# Side-chain edits at a nanobody interface with a bacterial SRPBCC domain-containing protein

## The starting design

The starting design is a nanobody (VHH) that sits across helix, strand and loop surfaces of its target, a bacterial SRPBCC domain-containing protein.

Target sequence: MADMLHAIAIEAAPAKVYRALTTAPGLQGWWTGDAKAQARVRSVAVFGFGGGATVFRMRIVKLAPGKRVEWRCLGDDKEWKGTRLRFKLKRRKGGGTELRFTHAGWRSTKGWFRLCNTTWGALMFYLKGYVETGKKRPLFSGKA

Starting nanobody sequence: EVQLVESGGGLVQAGGSLRLSCVASGIIVELSAIAWYRQPPGNERDWVATIFFHILKYADSVKGRFTVSRDNAKNTLYLQMNSLEPEDTATYYCWDSNGNIWGQGTLVTVSS

Backbone model:
Amino acid sequence: MADMLHAIAIEAAPAKVYRALTTAPGLQGWWTGDAKAQARVRSVAVFGFGGGATVFRMRIVKLAPGKRVEWRCLGDDKEWKGTRLRFKLKRRKGGGTELRFTHAGWRSTKGWFRLCNTTWGALMFYLKGYVETGKKRPLFSGKA
Amino acid sequence: EVQLVESGGGLVQAGGSLRLSCVASGIIVELSAIAWYRQPPGNERDWVATIFFHILKYADSVKGRFTVSRDNAKNTLYLQMNSLEPEDTATYYCWDSNGNIWGQGTLVTVSS
Repeated sequence: MADMLHAIAIEAAPAKVYRALTTAPGLQGWWTGDAKAQARVRSVAVFGFGGGATVFRMRIVKLAPGKRVEWRCLGDDKEWKGTRLRFKLKRRKGGGTELRFTHAGWRSTKGWFRLCNTTWGALMFYLKGYVETGKKRPLFSGKA
Repeated sequence: EVQLVESGGGLVQAGGSLRLSCVASGIIVELSAIAWYRQPPGNERDWVATIFFHILKYADSVKGRFTVSRDNAKNTLYLQMNSLEPEDTATYYCWDSNGNIWGQGTLVTVSS
């Protein structure tokens, strides 16, 4: 079993980063313009790609405001099924947030593991940009 | 700058085949959610197919006749169109959903 690991420094308070990870407007600002979410444990977030042709559903399994967010990927894709997305936030000495991201529980590094890993690296910078500037520029604009 | 350039359109008889190309620059097609759309004369654009990583989706009207593929070394997306029918007549566009960028289109005319 394999995990993807990323870290990034974001020049904003953990509460602001947490809101970007847990609300529909937040997720639409950095990840996909076609995102639906509610910040409640057991709720299902829905992420659309390619104008809605591809949809990933993820159940929120953990919320600790300003500290942790965790989703479990549902069965929309066989490689993602049962994997988890984990965001850990820690206030940095001197200001800002250290974000540690894990996409945990991949059954194999064959298939799309490497490309997803590259995409997560890019998404961390999209998240940083959105949180620091307020400008919505999701990696996937989502609408035709 | 992101650019998408479609090619391969033309006149073909019903029952025939064509392969369209979408050459991309400024993006990596392998990391993008990219789609084919078509606009029949006098009508709105209709979704045809999408490729996102390994996930392929097709409109019901083209399933079994059209196939999407990628050549990652050439940064190119293909649409193989078989068993063409007059109702497939349209301008075909590729669309990068990541940046919301459209190509200029390539015209396909299917004659009876």

Numbering is sequential along each chain and follows no antibody scheme. CDR1 rests on the target's helical L115. CDR2 spans target strand residues F49, A53, T54 and F56 and reaches W112. CDR3 lies against the target's G50–G51 loop and its C-terminal tail, F140 to A144. All structures and binding effects are computed, and none has been tested by experiment.

## The target's tail and helix

Trial 1 makes the edit S97->A in CDR3, where the serine hydrogen-bonds through its backbone to target S141. Predicted affinity is much lower than for the starting design, which remains the incumbent. The variant cannot be placed reliably on the target. Alanine retains the same backbone groups, so the original contacts do not explain the loss.

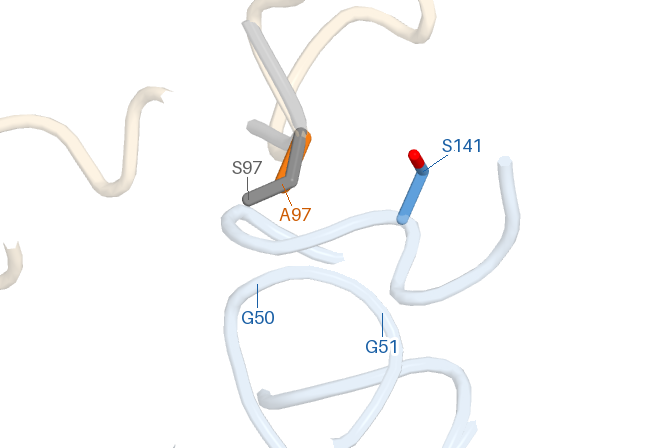
S97->A overlaid on the earlier pose near target G50, G51 and S141, with the old side chain gray, the new one orange and target residues blue. Dashes in these pictures mark polar contacts in a single prediction; the description keeps to bonds found in a majority of the models.

Trial 2 introduces E30->I at a CDR1 residue that leans against target L115. The edit is predicted to weaken binding greatly, and the modeled binding mode becomes uncertain. Although isoleucine seems a natural partner for leucine, this position may need glutamate's charge or flexibility.

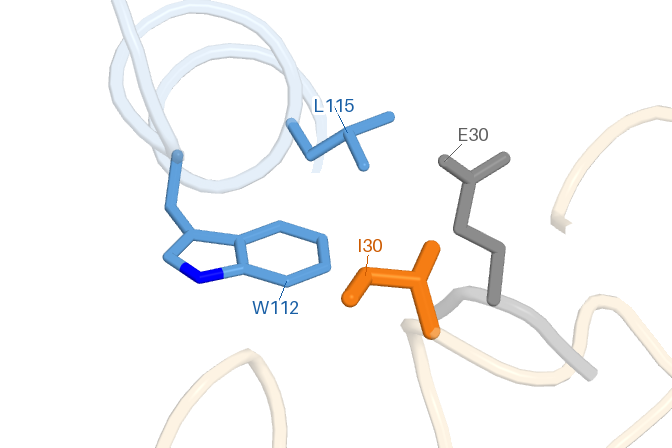
E30->I beside target W112 and L115.

Trial 3 returns to the serine bonded to target S141 with S97->D. Predicted affinity is higher, and the variant becomes the incumbent. D97 keeps the backbone pairing, adds hydrogen bonds to S141 and to the main chain of target G50 and G142, and touches G50 and F140. Binder A33 also meets F140. A carboxylate readily accepts bonds from backbone amides, so it probably ties the glycine loop and tail together.

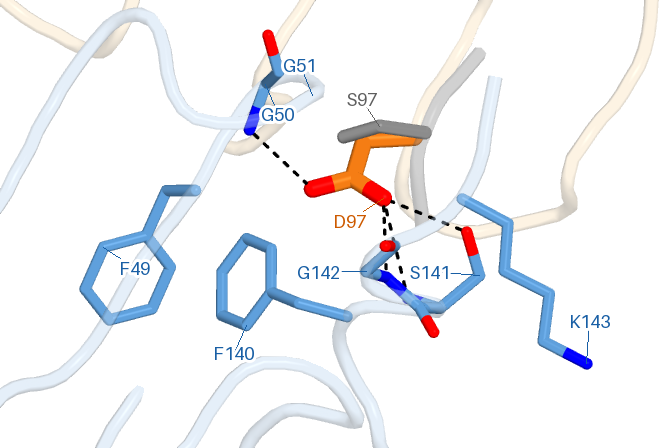
S97->D among target G50, F140, S141 and G142.

## CDR2 against the strands and W112

Trial 4 tests T50->V, where the binder's threonine touches target A53. This is predicted to weaken binding, and T50 stays. Valine still reaches A53 and has nearly the same shape, which suggests that the hydroxyl contributes something beyond that contact.

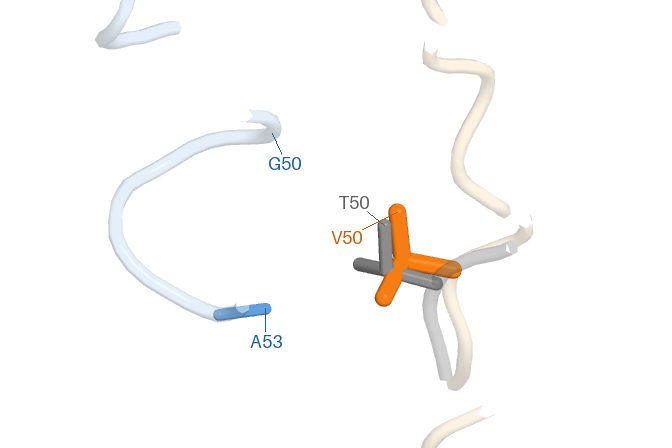
T50->V next to target G50 and A53.

In trial 5, H54->I replaces a histidine that lies against target W112 and hydrogen-bonds to both W112 and D77. Predicted affinity is far lower, and no dependable arrangement of the complex emerges. The missing polar groups may matter, but isoleucine's branching close to the backbone could equally be a poor fit.

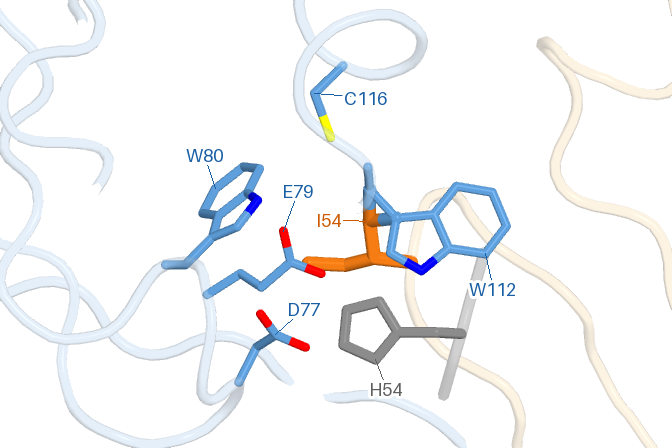
H54->I with target D77, W80 and W112.

## Across the CDR surface

Trial 6 combines E30->W/F53->L/W95->Q. In the incumbent, E30 touches target L115, F53 touches W112, and W95 covers G50, G51, K143 and A144. The combination is predicted to weaken binding sharply, leaving the nanobody's position unresolved. Loss of aromatic surface and crowding by the new tryptophan are both plausible, but cannot be separated.

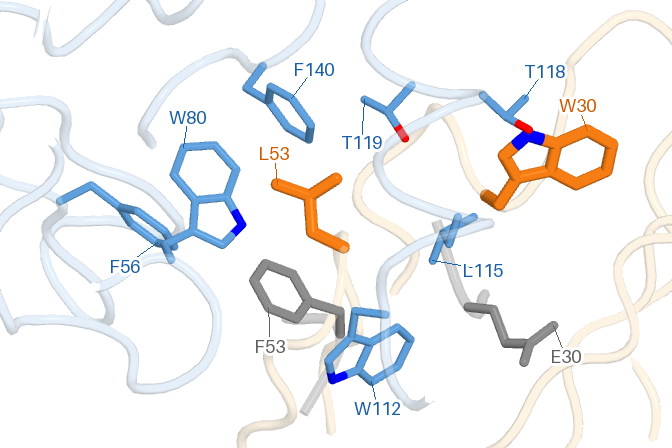
F53->L and E30->W near target F56, W112 and L115.

Trial 7 applies F52->V/W95->T/N98->D. Binder F52 nestles among target F49, T54 and F140, W95 bridges the glycine loop and tail, and N98 meets F140. Predicted affinity is much lower, with no trustworthy model of the contacts. Valine and threonine probably leave gaps where the rings sat, and a negative charge next to binder D97 may add to the cost.

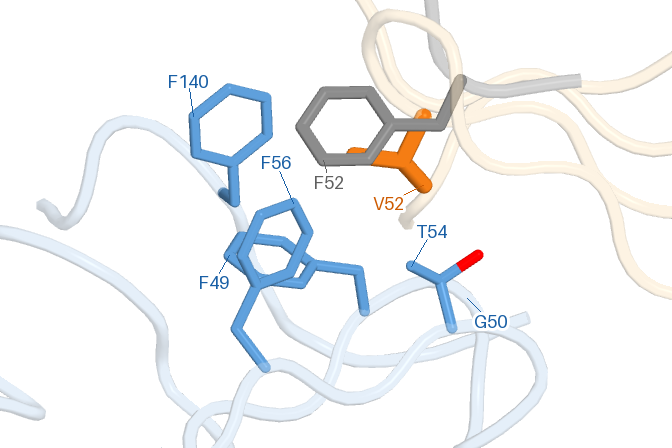
F52->V amid target F49, T54, F56 and F140.

Trial 8 makes L31->I/T50->A/D97->A, altering the binder's contacts with target L115 and A53 and its hydrogen bonds to G50, S141 and G142. The edits are predicted to weaken binding severely, and the resulting geometry is uncertain. Removal of the carboxylate is a likely contributor, since alanine at this position also fares poorly in trial 1.

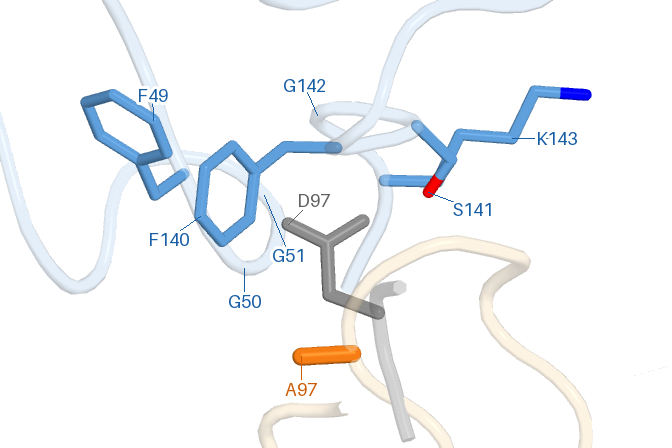
D97->A with target G50, S141 and G142.

Trial 9 introduces F53->Q/W95->Y/N100->I. Binder F53 rests on target W112, W95 spans the glycine loop and tail, and N100 only grazes S141, K143 and A144. Predicted affinity is far lower than the incumbent's, and the variant has no well-defined placement. Reduced aromatic packing is a reasonable guess, although no single edit can be blamed.

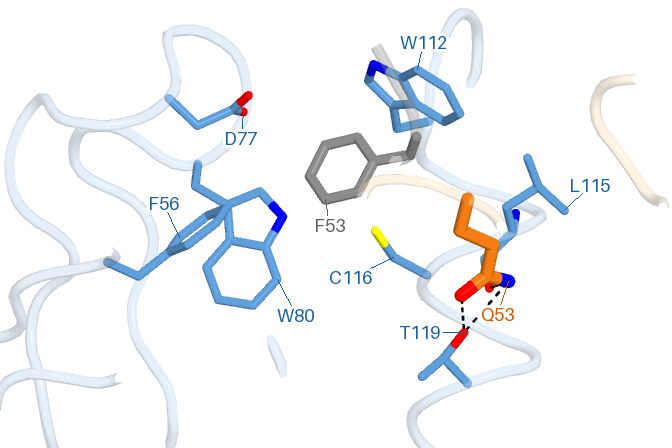
F53->Q near target F56, W112, L115 and T119.

## Around target F56, F140 and L115

Trial 10 tests I55->L at a CDR2 residue touching target T54 and F56. Predicted affinity is essentially unchanged, and the incumbent keeps I55. Leucine holds the F56 contact but loses T54, suggesting that either aliphatic shape serves here.

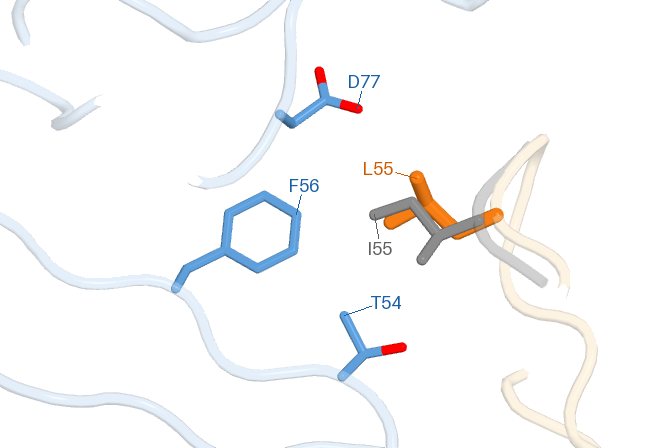
I55->L beside target T54, F56 and D77.

Trial 11 combines A33->F/D97->Y/N98->V. Each original residue touches target F140, and D97 also bonds to the glycine loop and tail. The set is predicted to weaken binding greatly, and its contacts cannot be assigned with confidence. The added rings may overcrowd the space around F140, while tyrosine is unlikely to reproduce the carboxylate's bonds.

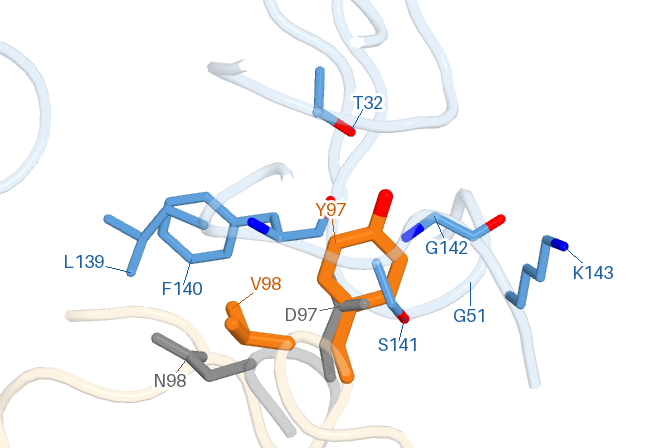
D97->Y and N98->V superimposed on the earlier pose, near target L139, F140 and S141.

Trial 12 makes F53->L alone, changing the ring that lies against target W112. Predicted affinity is lower, so the edit is dropped. Leucine retains W112 and also reaches target F56, so no lost partner accounts for the result. A flat aromatic face may simply suit this site better.

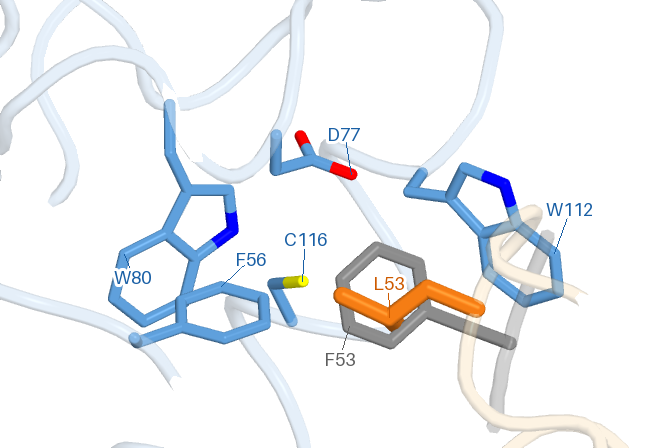
F53->L with target F56, W80 and W112.

In trial 13, L31->F replaces the CDR1 leucine that contacts target L115. It is predicted to strengthen binding and joins D97 in the incumbent. F31 keeps L115 and extends to T118, about a turn along the target helix. The larger side chain probably buries more of that surface.

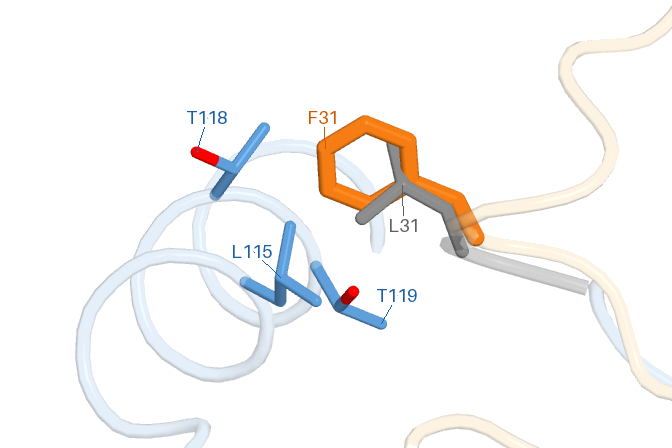
L31->F along target L115, T118 and T119.

## The CDR2 loop and its neighbors

Trial 14 applies F53->M/H54->L/I55->R. Binder F53 now touches target W112 and L115, H54 bonds to D77 and W112, and I55 sits on T54 and F56. Predicted affinity is much lower. M53 meets F56 and W112, L54 touches W112 without hydrogen bonding, and R55 trades the strand contacts for a bond to the backbone of target D76. Elsewhere, binder T50 bonds to target G50 and binder N100 meets S141, but E30 loses L115 and F31 loses T118. The pattern suggests a shift away from the helix that the new contacts do not offset.

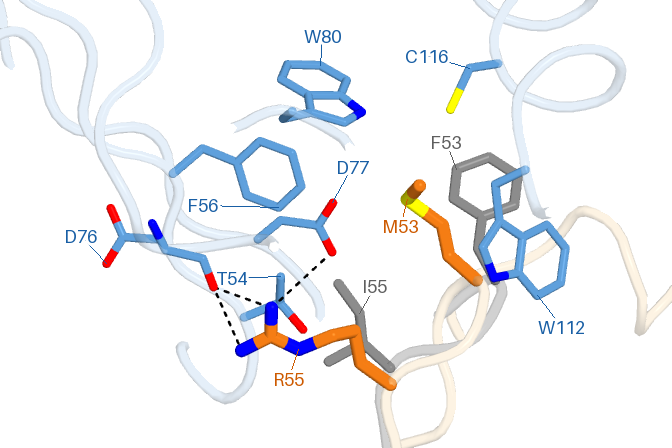
F53->M and I55->R near target T54, F56, D76 and W112.

Trial 15 introduces F53->Y/H54->M/N98->R, changing the same phenylalanine and histidine beside target W112, along with the asparagine on F140. Together they are predicted to strengthen binding, and all enter the incumbent. Y53 keeps W112 and L115 while touching and hydrogen-bonding to target T119. M54 lies against target G111 and W112, R98 contacts L139 and F140, and binder F52 gains F56. The tyrosine hydroxyl and broader packing plausibly outweigh the histidine's lost bonds, though the individual contributions are unknown.

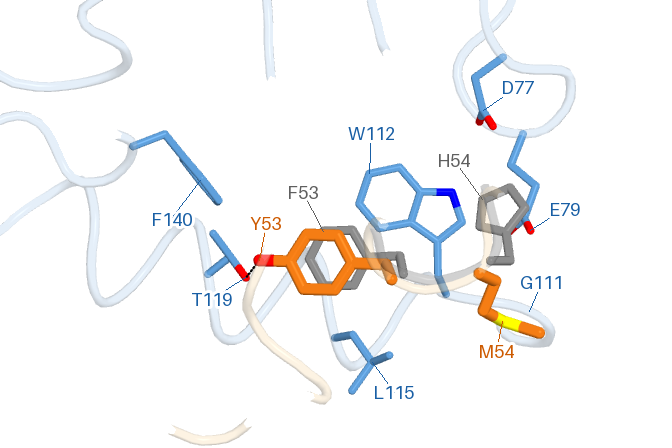
F53->Y and H54->M with target G111, W112, L115 and T119.

Trial 16 makes F31->Y/F52->K/K57->V. Binder F31 covers target L115 and T118, F52 sits among F49, T54, F56 and F140, and K57 touches A53. Predicted affinity is far lower, and the incumbent stands. The complex is too uncertain to interpret, but placing a charged lysine among aromatic rings is a likely liability.

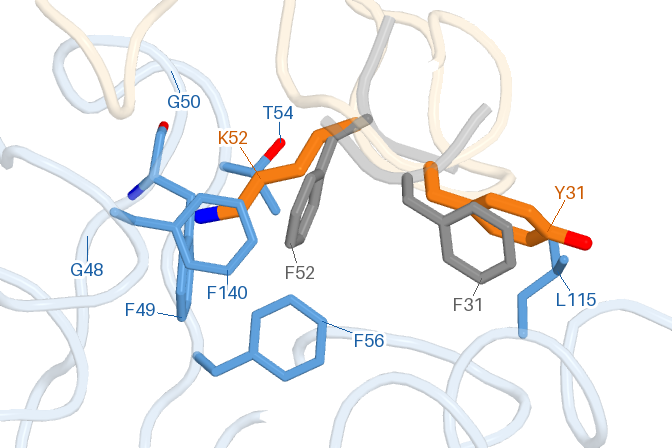
F52->K and F31->Y overlaid on the earlier pose, near target F49, F56, L115 and F140.

## The interface as a whole

The best design comes from trial 15 and carries L31->F/F53->Y/H54->M/S97->D/N98->R. Its predicted affinity is much higher than that of the starting design, and its interface is modeled with confidence.

Final nanobody sequence: EVQLVESGGGLVQAGGSLRLSCVASGIIVEFSAIAWYRQPPGNERDWVATIFYMILKYADSVKGRFTVSRDNAKNTLYLQMNSLEPEDTATYYCWDDRGNIWGQGTLVTVSS

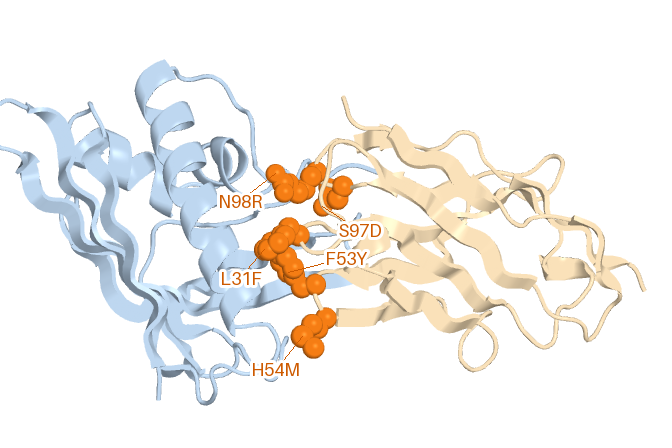
The final complex, with the target pale blue, the binder pale orange and side chains that differ from the start as orange spheres.

The predictions favor a polar anchor flanked by broad aromatic packing. Aspartate at binder position 97 links the target's glycine loop and tail, and phenylalanine at 31 covers the helix; each is supported by a single edit. Y53, M54 and R98 are favored as a set, supplying a hydrogen-bonding ring at target T119 and long, flexible side chains at W112 and F140. Binder F52 and W95 appear to need their large rings, although they are only ever changed alongside other residues. Position 55 accepts isoleucine or leucine.

The predictions disfavor alanine at 97, leucine at 53, and branched hydrophobic replacements for the polar residues at 30, 50 and 54. Combined edits also argue, less directly, against a charge at 52 and against bulky rings at 33 and 97, beside target F140.